The target is Cupin, from Betaproteobacteria.

Target sequence: MSMHLMTIPPGAKSEPHYHVGYETGIYVLVGKVLTRWGAKLENEVISEAGEFLFIPAGVPHEAINLSTTEAARAVVARNHPAEQDQIQPYVAE

Starting antibody Fv, heavy chain then light chain, each numbered sequentially from its first residue: VH: EVQLVESGGGLVKPGGSLRLSCAASGFSFDRYRMHWVRQAPGKGLEWVSSIMILGDKTYYADSVKGRFTISRDNSGNSLFLQMNSLRVEDTAVYYCARESFRRLGDDDAFPLDNWGQGTLVTVSS VL: QSVLTQTPSASGTPGQRVTISCSGSRSIIGSNDMYWFQQFPGAAPQLLIYRDDDRPSGVPARFSGSKSDTSASLAISGLRSEDEAHYYCAAYQSRLNRYVFGGGTKVTVL

Every structure and every effect on binding described here is computed, not measured, and any of them could be wrong.

The first mutant carries heavy-chain D56Y/L104K. In the baseline, which is the starting design, Asp56 in the second heavy-chain CDR forms a salt bridge with target Arg36, while Leu104 in the third packs against target Trp37, Leu53, Ile55 and Pro56. Predicted affinity falls sharply, and the baseline stays. The model settles on no reliable pose, so the new contacts cannot be read. A likely reason is that the pair gives up a negative charge facing Arg36 and puts a charged lysine where a greasy side chain had been.

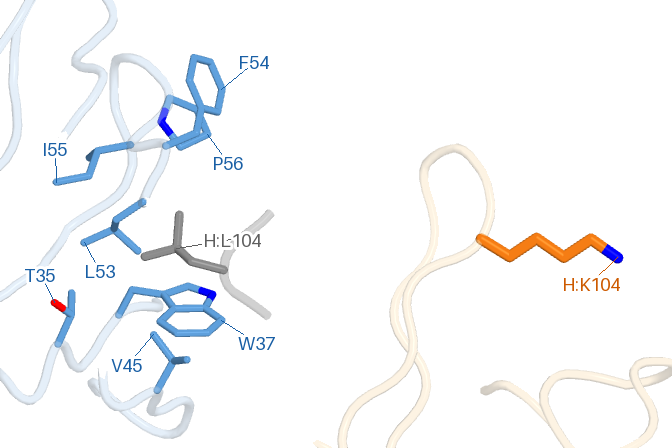
Heavy-chain L104K laid onto the earlier design's pose, with the old side chain in gray, the new one in orange and target residues Thr35, Trp37, Val45, Leu53, Phe54, Ile55 and Pro56 in blue. Here and below, any dashes link polar atoms that lie close in one sampled model; only those that persist from model to model count as bonds in the text.

Next comes heavy-chain D56E/R103Y. Asp56 again starts from its salt bridge with target Arg36; Arg103, in the third heavy-chain CDR, makes only slight contact with target Trp37. Predicted binding is essentially unchanged, so the baseline is kept. Glu56 holds the same salt bridge, and Tyr103 touches Trp37 as lightly as the arginine did. Glutamate carries the same charge as aspartate, which probably explains why position 56 accepts it.

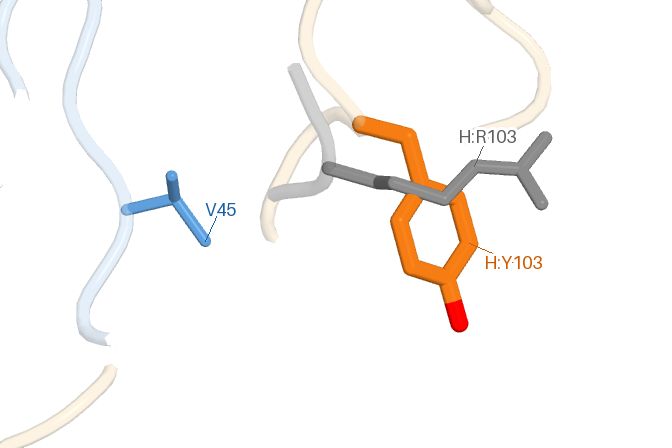
Heavy-chain R103Y, drawn with target Val45.

The third mutant joins heavy-chain L54F to light-chain N97L. Leu54, in the second heavy-chain CDR, packs against target Leu34 and Leu66, and Asn97, in the third light-chain CDR, lightly touches target Glu42. This mutant is far less likely to bind, by the model, and is set aside. Its pose is too uncertain to show what replaces the old contacts. Phenylalanine is still nonpolar, so lost greasiness is not the explanation at 54; its larger ring may fit poorly between the two leucines, though the light-chain mutation could share the blame.

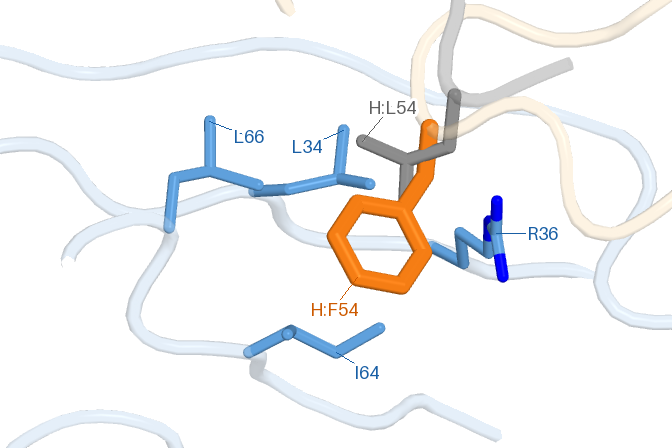
Heavy-chain L54F, drawn with target Leu34, Arg36, Ile64 and Leu66.

Heavy-chain R31I/L104T follows. Arg31, in the first heavy-chain CDR, is busy: its side chain hydrogen-bonds to the backbone of target Ile46, packs on Ile46 and Glu48, and forms salt bridges with Glu48 and Glu51. Leu104 still packs on target Trp37, Leu53, Ile55 and Pro56. The mutant is a poorer predicted binder, and the baseline does not move. No trustworthy pose emerges. Isoleucine cannot pair with the two glutamates, which plausibly accounts for part of the loss.

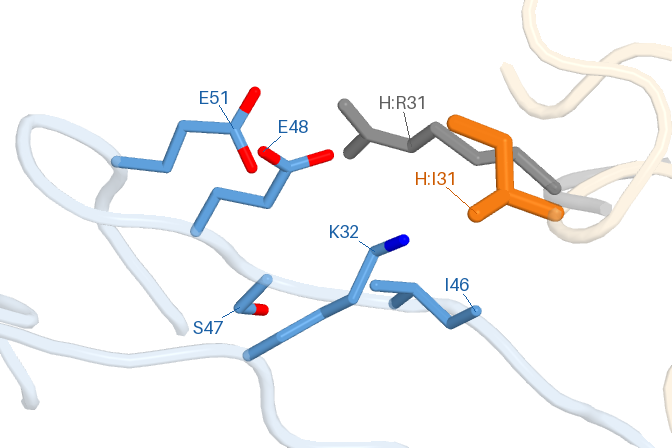
Heavy-chain R31I, drawn with target Lys32, Ile46, Ser47, Glu48 and Glu51.

The fifth mutant pairs heavy-chain D106I with light-chain Y92R. Both residues lie in third CDRs, and neither has a steady contact with the target. Predicted affinity rises, and this mutant becomes the new baseline. Yet Ile106 and Arg92 make no steady target contact either. Elsewhere, the side chain of light-chain Asn97 gains a hydrogen bond to the backbone of target Glu42, while light-chain Arg95 loses its backbone hydrogen bond to target Lys40. These contacts do not explain the gain, and the two mutations cannot be separated.

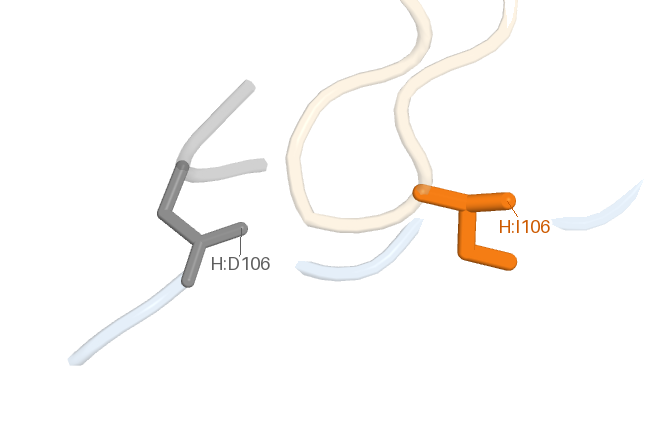
Heavy-chain D106I, with the old binder laid onto the new pose; no target residue is close enough to be drawn.

On this baseline, the next mutant combines heavy-chain I53P with light-chain N97D. Ile53, in the second heavy-chain CDR, makes a backbone hydrogen bond to target Glu44 and packs on Glu44 and Ile46; Asn97 has its newly gained bond to the backbone of Glu42. The mutant underperforms badly in silico and is not carried forward. Its interface cannot be resolved with confidence. Proline's rigid ring may disturb the backbone bond at 53, but the new negative charge near Glu42 could also hurt.

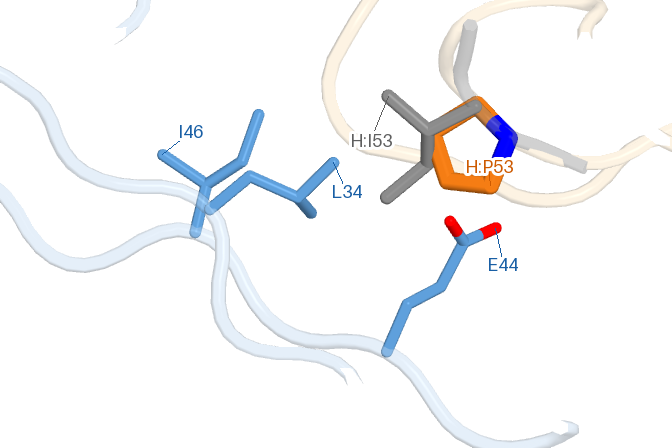
Heavy-chain I53P laid onto the earlier design's pose, drawn with target Leu34, Glu44 and Ile46.

Heavy-chain M52F/L104V is tried next. Met52, in the second CDR, packs on target Arg36, Glu42 and Glu44. Leu104 now packs on Trp37 and Pro56 and shares a backbone-to-backbone hydrogen bond with target Phe54. Predicted binding is improved, and the mutant takes over as the baseline. Phe52 keeps its packing on Glu42 and Glu44 but not on Arg36, while Val104 packs on Thr35, Trp37 and Ile55. Several contacts elsewhere disappear, including the packing of heavy-chain Phe101 on target Val45 and the light-chain Asn97 bond to Glu42. The contact list therefore does not account for the improvement, and neither mutation can claim it alone.

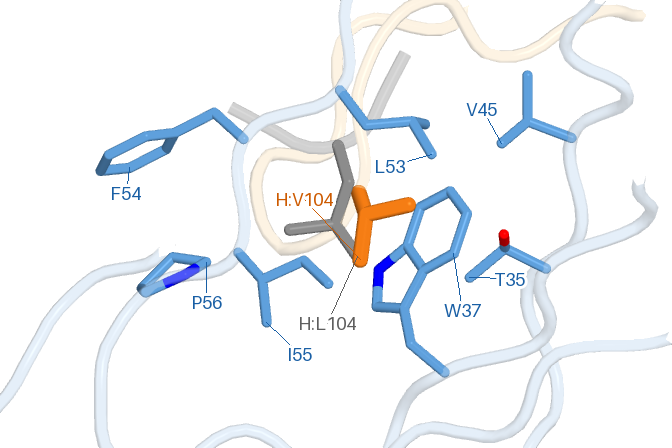
Heavy-chain L104V, drawn with target Thr35, Trp37, Val45, Leu53, Phe54, Ile55 and Pro56.

Now heavy-chain R31L/G105R. Arg31 holds its hydrogen bond to the backbone of target Ile46 and its salt bridges with Glu48 and Glu51, and Gly105, in the third CDR, lies lightly against target Trp37, Phe54, Pro56 and Val59. Predicted affinity falls, so the baseline remains. Leu31 packs on Ile46 alone, and Arg105 packs on Phe54. Phe101 regains Val45, but heavy-chain Arg33 loses a salt bridge with target Glu44. The added packing seems not to repay the lost charge pairing.

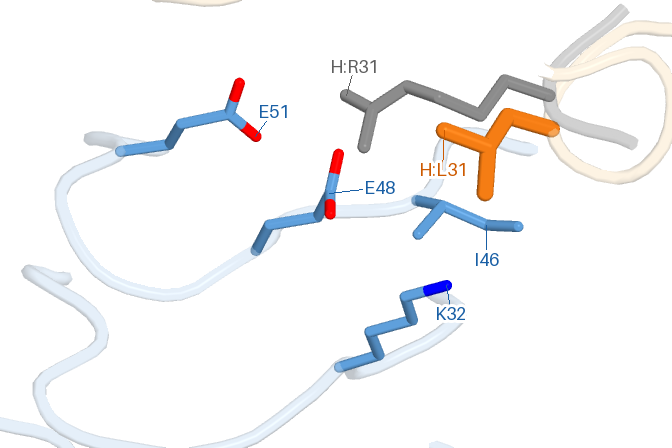
Heavy-chain R31L, drawn with target Lys32, Ile46, Glu48 and Glu51.

Heavy-chain I53P returns, this time with F101G. Ile53 has the same backbone bond to target Glu44 and the same packing on Glu44 and Ile46; Phe101, in the third CDR, packs on target Trp37, Asn43 and Glu44. The mutant is a much poorer predicted binder and is dropped. The model offers no dependable pose. Glycine has no side chain to replace the phenylalanine's packing, a likely cost on top of whatever proline does at 53.

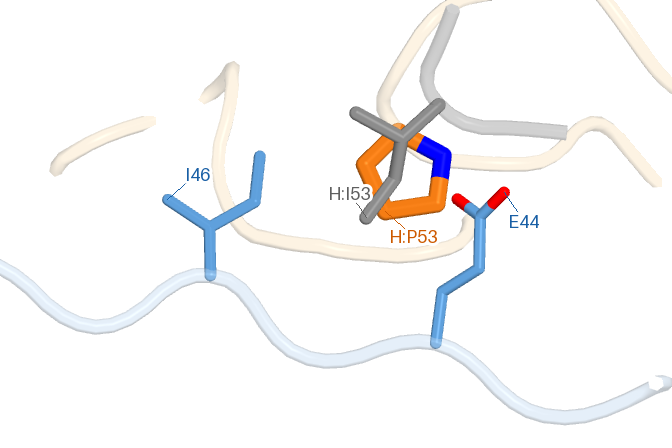
Heavy-chain I53P, drawn with target Glu44 and Ile46.

The next mutant is heavy-chain D30I/I53T. Asp30, in the first CDR, forms a salt bridge with target Lys32, and Ile53 is as before. Predicted binding is reduced, and the baseline holds. Ile30 packs on target Ile46 instead of pairing with Lys32. Thr53 keeps the backbone bond to Glu44 and adds another hydrogen bond to that residue, but no longer packs on Ile46. The loss of the salt bridge at 30 is a reasonable suspect, with the lost packing at 53 as another.

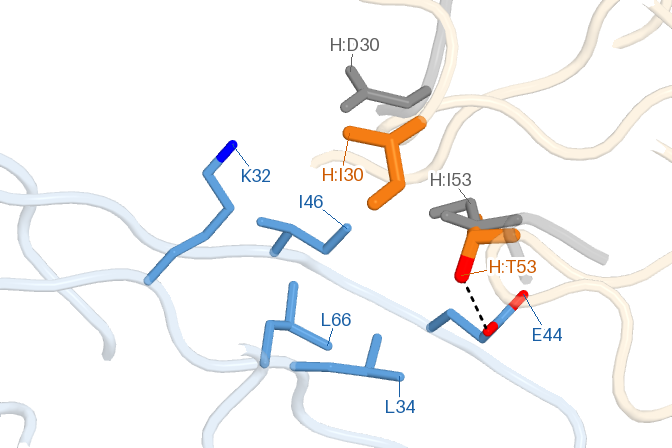
Heavy-chain D30I and I53T, drawn with target Lys32, Leu34, Glu44, Ile46 and Leu66.

Heavy-chain F52N/D56Q alters two positions in the second CDR. Phe52 packs on target Glu42 and Glu44, and Asp56 has its salt bridge with Arg36. By the model, the mutant is far less likely to bind, and the baseline is retained. Again no firm pose is available. Glutamine is polar but uncharged, so it cannot restore the salt bridge, and small, polar asparagine offers far less surface than phenylalanine.

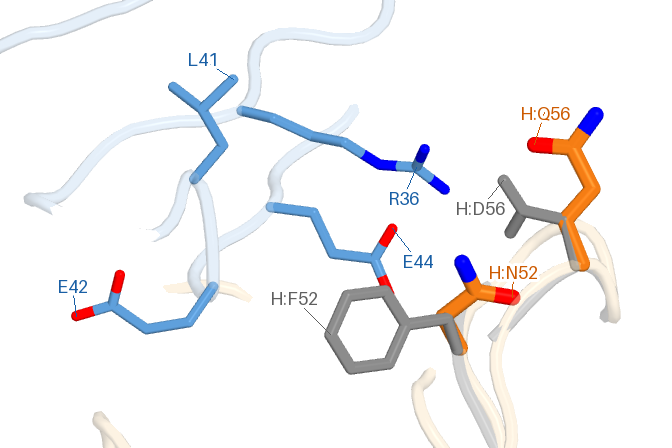
Heavy-chain F52N and D56Q laid onto the earlier design's pose, drawn with target Arg36, Leu41, Glu42 and Glu44.

Heavy-chain D30Y/D56F replaces two acidic residues with aromatic ones. Asp30 pairs with target Lys32 and Asp56 with target Arg36. Predicted affinity drops steeply, and the mutant is rejected. The pose is too poorly defined to list new contacts. Neither aromatic side chain carries the negative charge that both basic target residues had been facing, which probably underlies the drop.

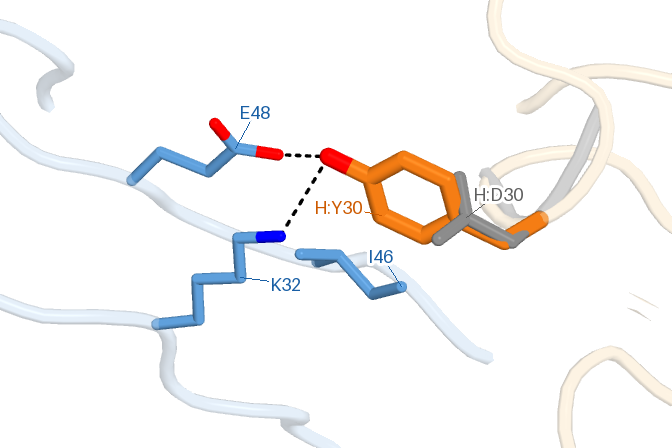
Heavy-chain D30Y, drawn with target Lys32, Ile46 and Glu48.

Heavy-chain R31K/F52Y is a gentler pair. Arg31 bonds to the backbone of target Ile46 and forms salt bridges with Glu48 and Glu51; Phe52 packs on Glu42 and Glu44. The mutant underperforms the baseline in silico, which therefore stands. Lys31 keeps both salt bridges and packs on Ile46 and Glu48, but the bond to the Ile46 backbone is gone. Tyr52 retains the packing and gains a hydrogen bond to the backbone of Glu42. The missing bond at 31 may matter, though the contacts do not settle which mutation costs more.

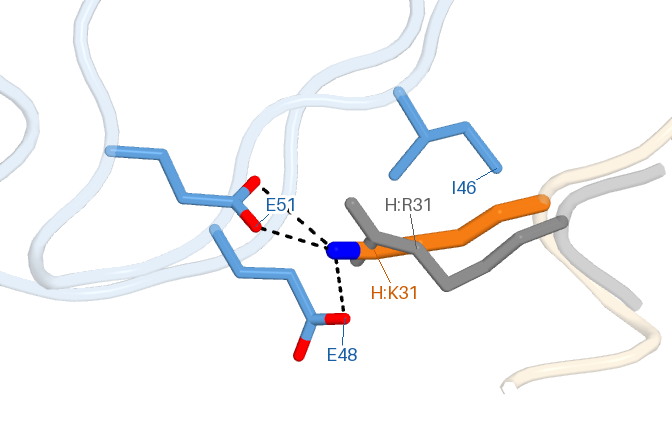
Heavy-chain R31K, drawn with target Ile46, Glu48 and Glu51.

The following mutant unites heavy-chain V104I with light-chain N97V. Val104 packs on target Thr35, Trp37 and Ile55, and Asn97 only grazes Glu42. This mutant outperforms the baseline in silico and replaces it. Surprisingly, Ile104 has no steady target contact, and Val97 still only grazes Glu42. Elsewhere, Arg31 packs on Glu48 again, Phe101 trades Asn43 for Val45, and the side chain of heavy-chain Arg103 hydrogen-bonds to the backbone of target Phe54. These gains may contribute, but nothing ties them to either mutation.

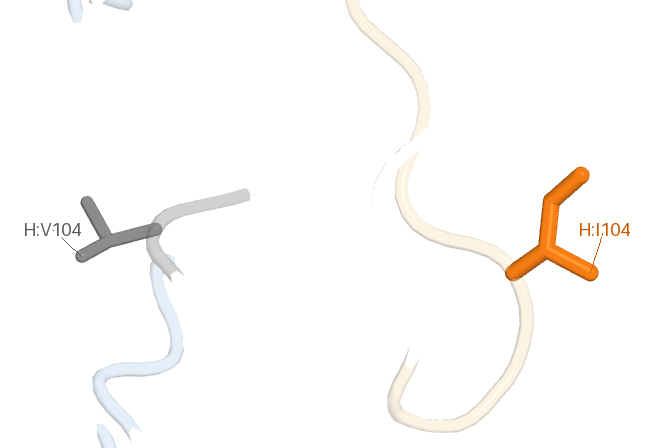
Heavy-chain V104I, with the old binder laid onto the new pose; no target residue is close enough to be drawn.

Heavy-chain K57R/D108V comes next. Lys57, in the second CDR, sits near the like-charged target Arg36, and Asp108, in the third, hydrogen-bonds to target Trp37. Predicted binding is about the same, so the baseline is not replaced. Arg57 remains near Arg36 but adds hydrogen bonds to the backbones of target Lys40 and Leu41. Val108 barely reaches Trp37, and Arg103 shifts its bond from the backbone of Phe54 to that of Phe52. Gains and losses may simply offset each other.

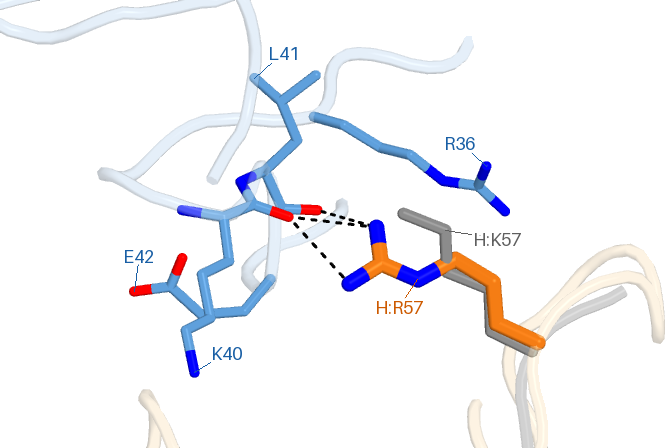
Heavy-chain K57R, drawn with target Arg36, Lys40, Leu41 and Glu42.

The last mutant is heavy-chain R31L/K57T. Arg31 has its full set of contacts with target Ile46, Glu48 and Glu51, and Lys57 sits close to Arg36. Predicted affinity falls sharply, leaving the baseline in place. No pose is clear enough to interpret. Losing the positive charge that faces Glu48 and Glu51 is the likeliest cause; removing Lys57 relieves a like-charge contact, yet evidently brings no rescue.

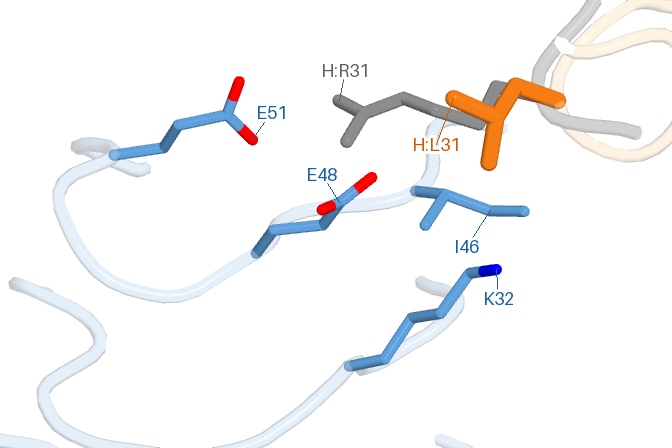
Heavy-chain R31L, drawn with target Lys32, Ile46, Glu48 and Glu51.

The best design overall is therefore the V104I/N97V mutant, which also carries D106I/Y92R and M52F/L104V from earlier; it is a far better predicted binder than the starting antibody, with moderate confidence in its modelled interface.

Final antibody Fv, heavy chain then light chain: VH: EVQLVESGGGLVKPGGSLRLSCAASGFSFDRYRMHWVRQAPGKGLEWVSSIFILGDKTYYADSVKGRFTISRDNSGNSLFLQMNSLRVEDTAVYYCARESFRRIGIDDAFPLDNWGQGTLVTVSS VL: QSVLTQTPSASGTPGQRVTISCSGSRSIIGSNDMYWFQQFPGAAPQLLIYRDDDRPSGVPARFSGSKSDTSASLAISGLRSEDEAHYYCAARQSRLVRYVFGGGTKVTVL

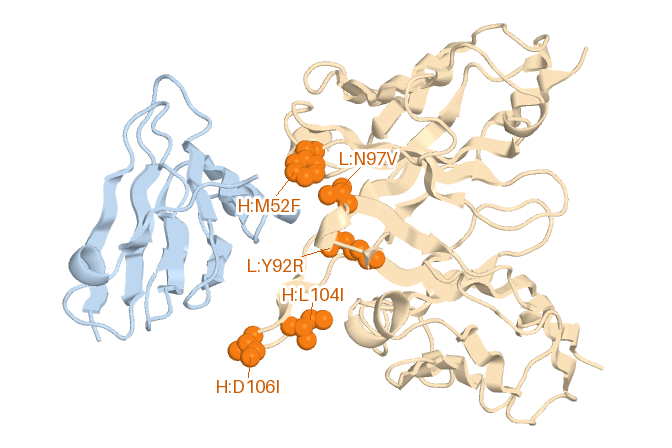
The whole final complex, with the target in pale blue, the binder in pale orange and the side chains that differ from the start as orange spheres.

What the predictions favor is a heavy chain whose charges answer the target's. Position 56 wants a negative side chain opposite target Arg36: glutamate is tolerated, while tyrosine, glutamine and phenylalanine all appear in mutants that fall sharply. Position 30 seems to want the same opposite Lys32, since isoleucine and tyrosine both occur in losing pairs. Position 31 favors arginine, facing Glu48 and Glu51 and reaching the Ile46 backbone; isoleucine and leucine do poorly, and even lysine, which keeps the charge, sits in a weaker pair.

Between these charges, the predictions favor nonpolar side chains. Isoleucine at 53 suits Glu44 and Ile46, and proline there is best avoided. Leucine at 54 fits Leu34 and Leu66, with phenylalanine a doubtful substitute. Phenylalanine is the best choice seen at 52, and asparagine looks poor. Phe101 is worth keeping for its packing near Trp37 and Val45. At 104, valine and isoleucine appear in improved mutants, and lysine and threonine in reduced ones.

Because every mutant changes two positions, these lessons are firmest where several pairs agree, as at 31 and 56. The gains that accompany heavy-chain D106I and light-chain Y92R and N97V remain unexplained by contacts, a reminder that a residue can matter to a prediction without visibly touching the target.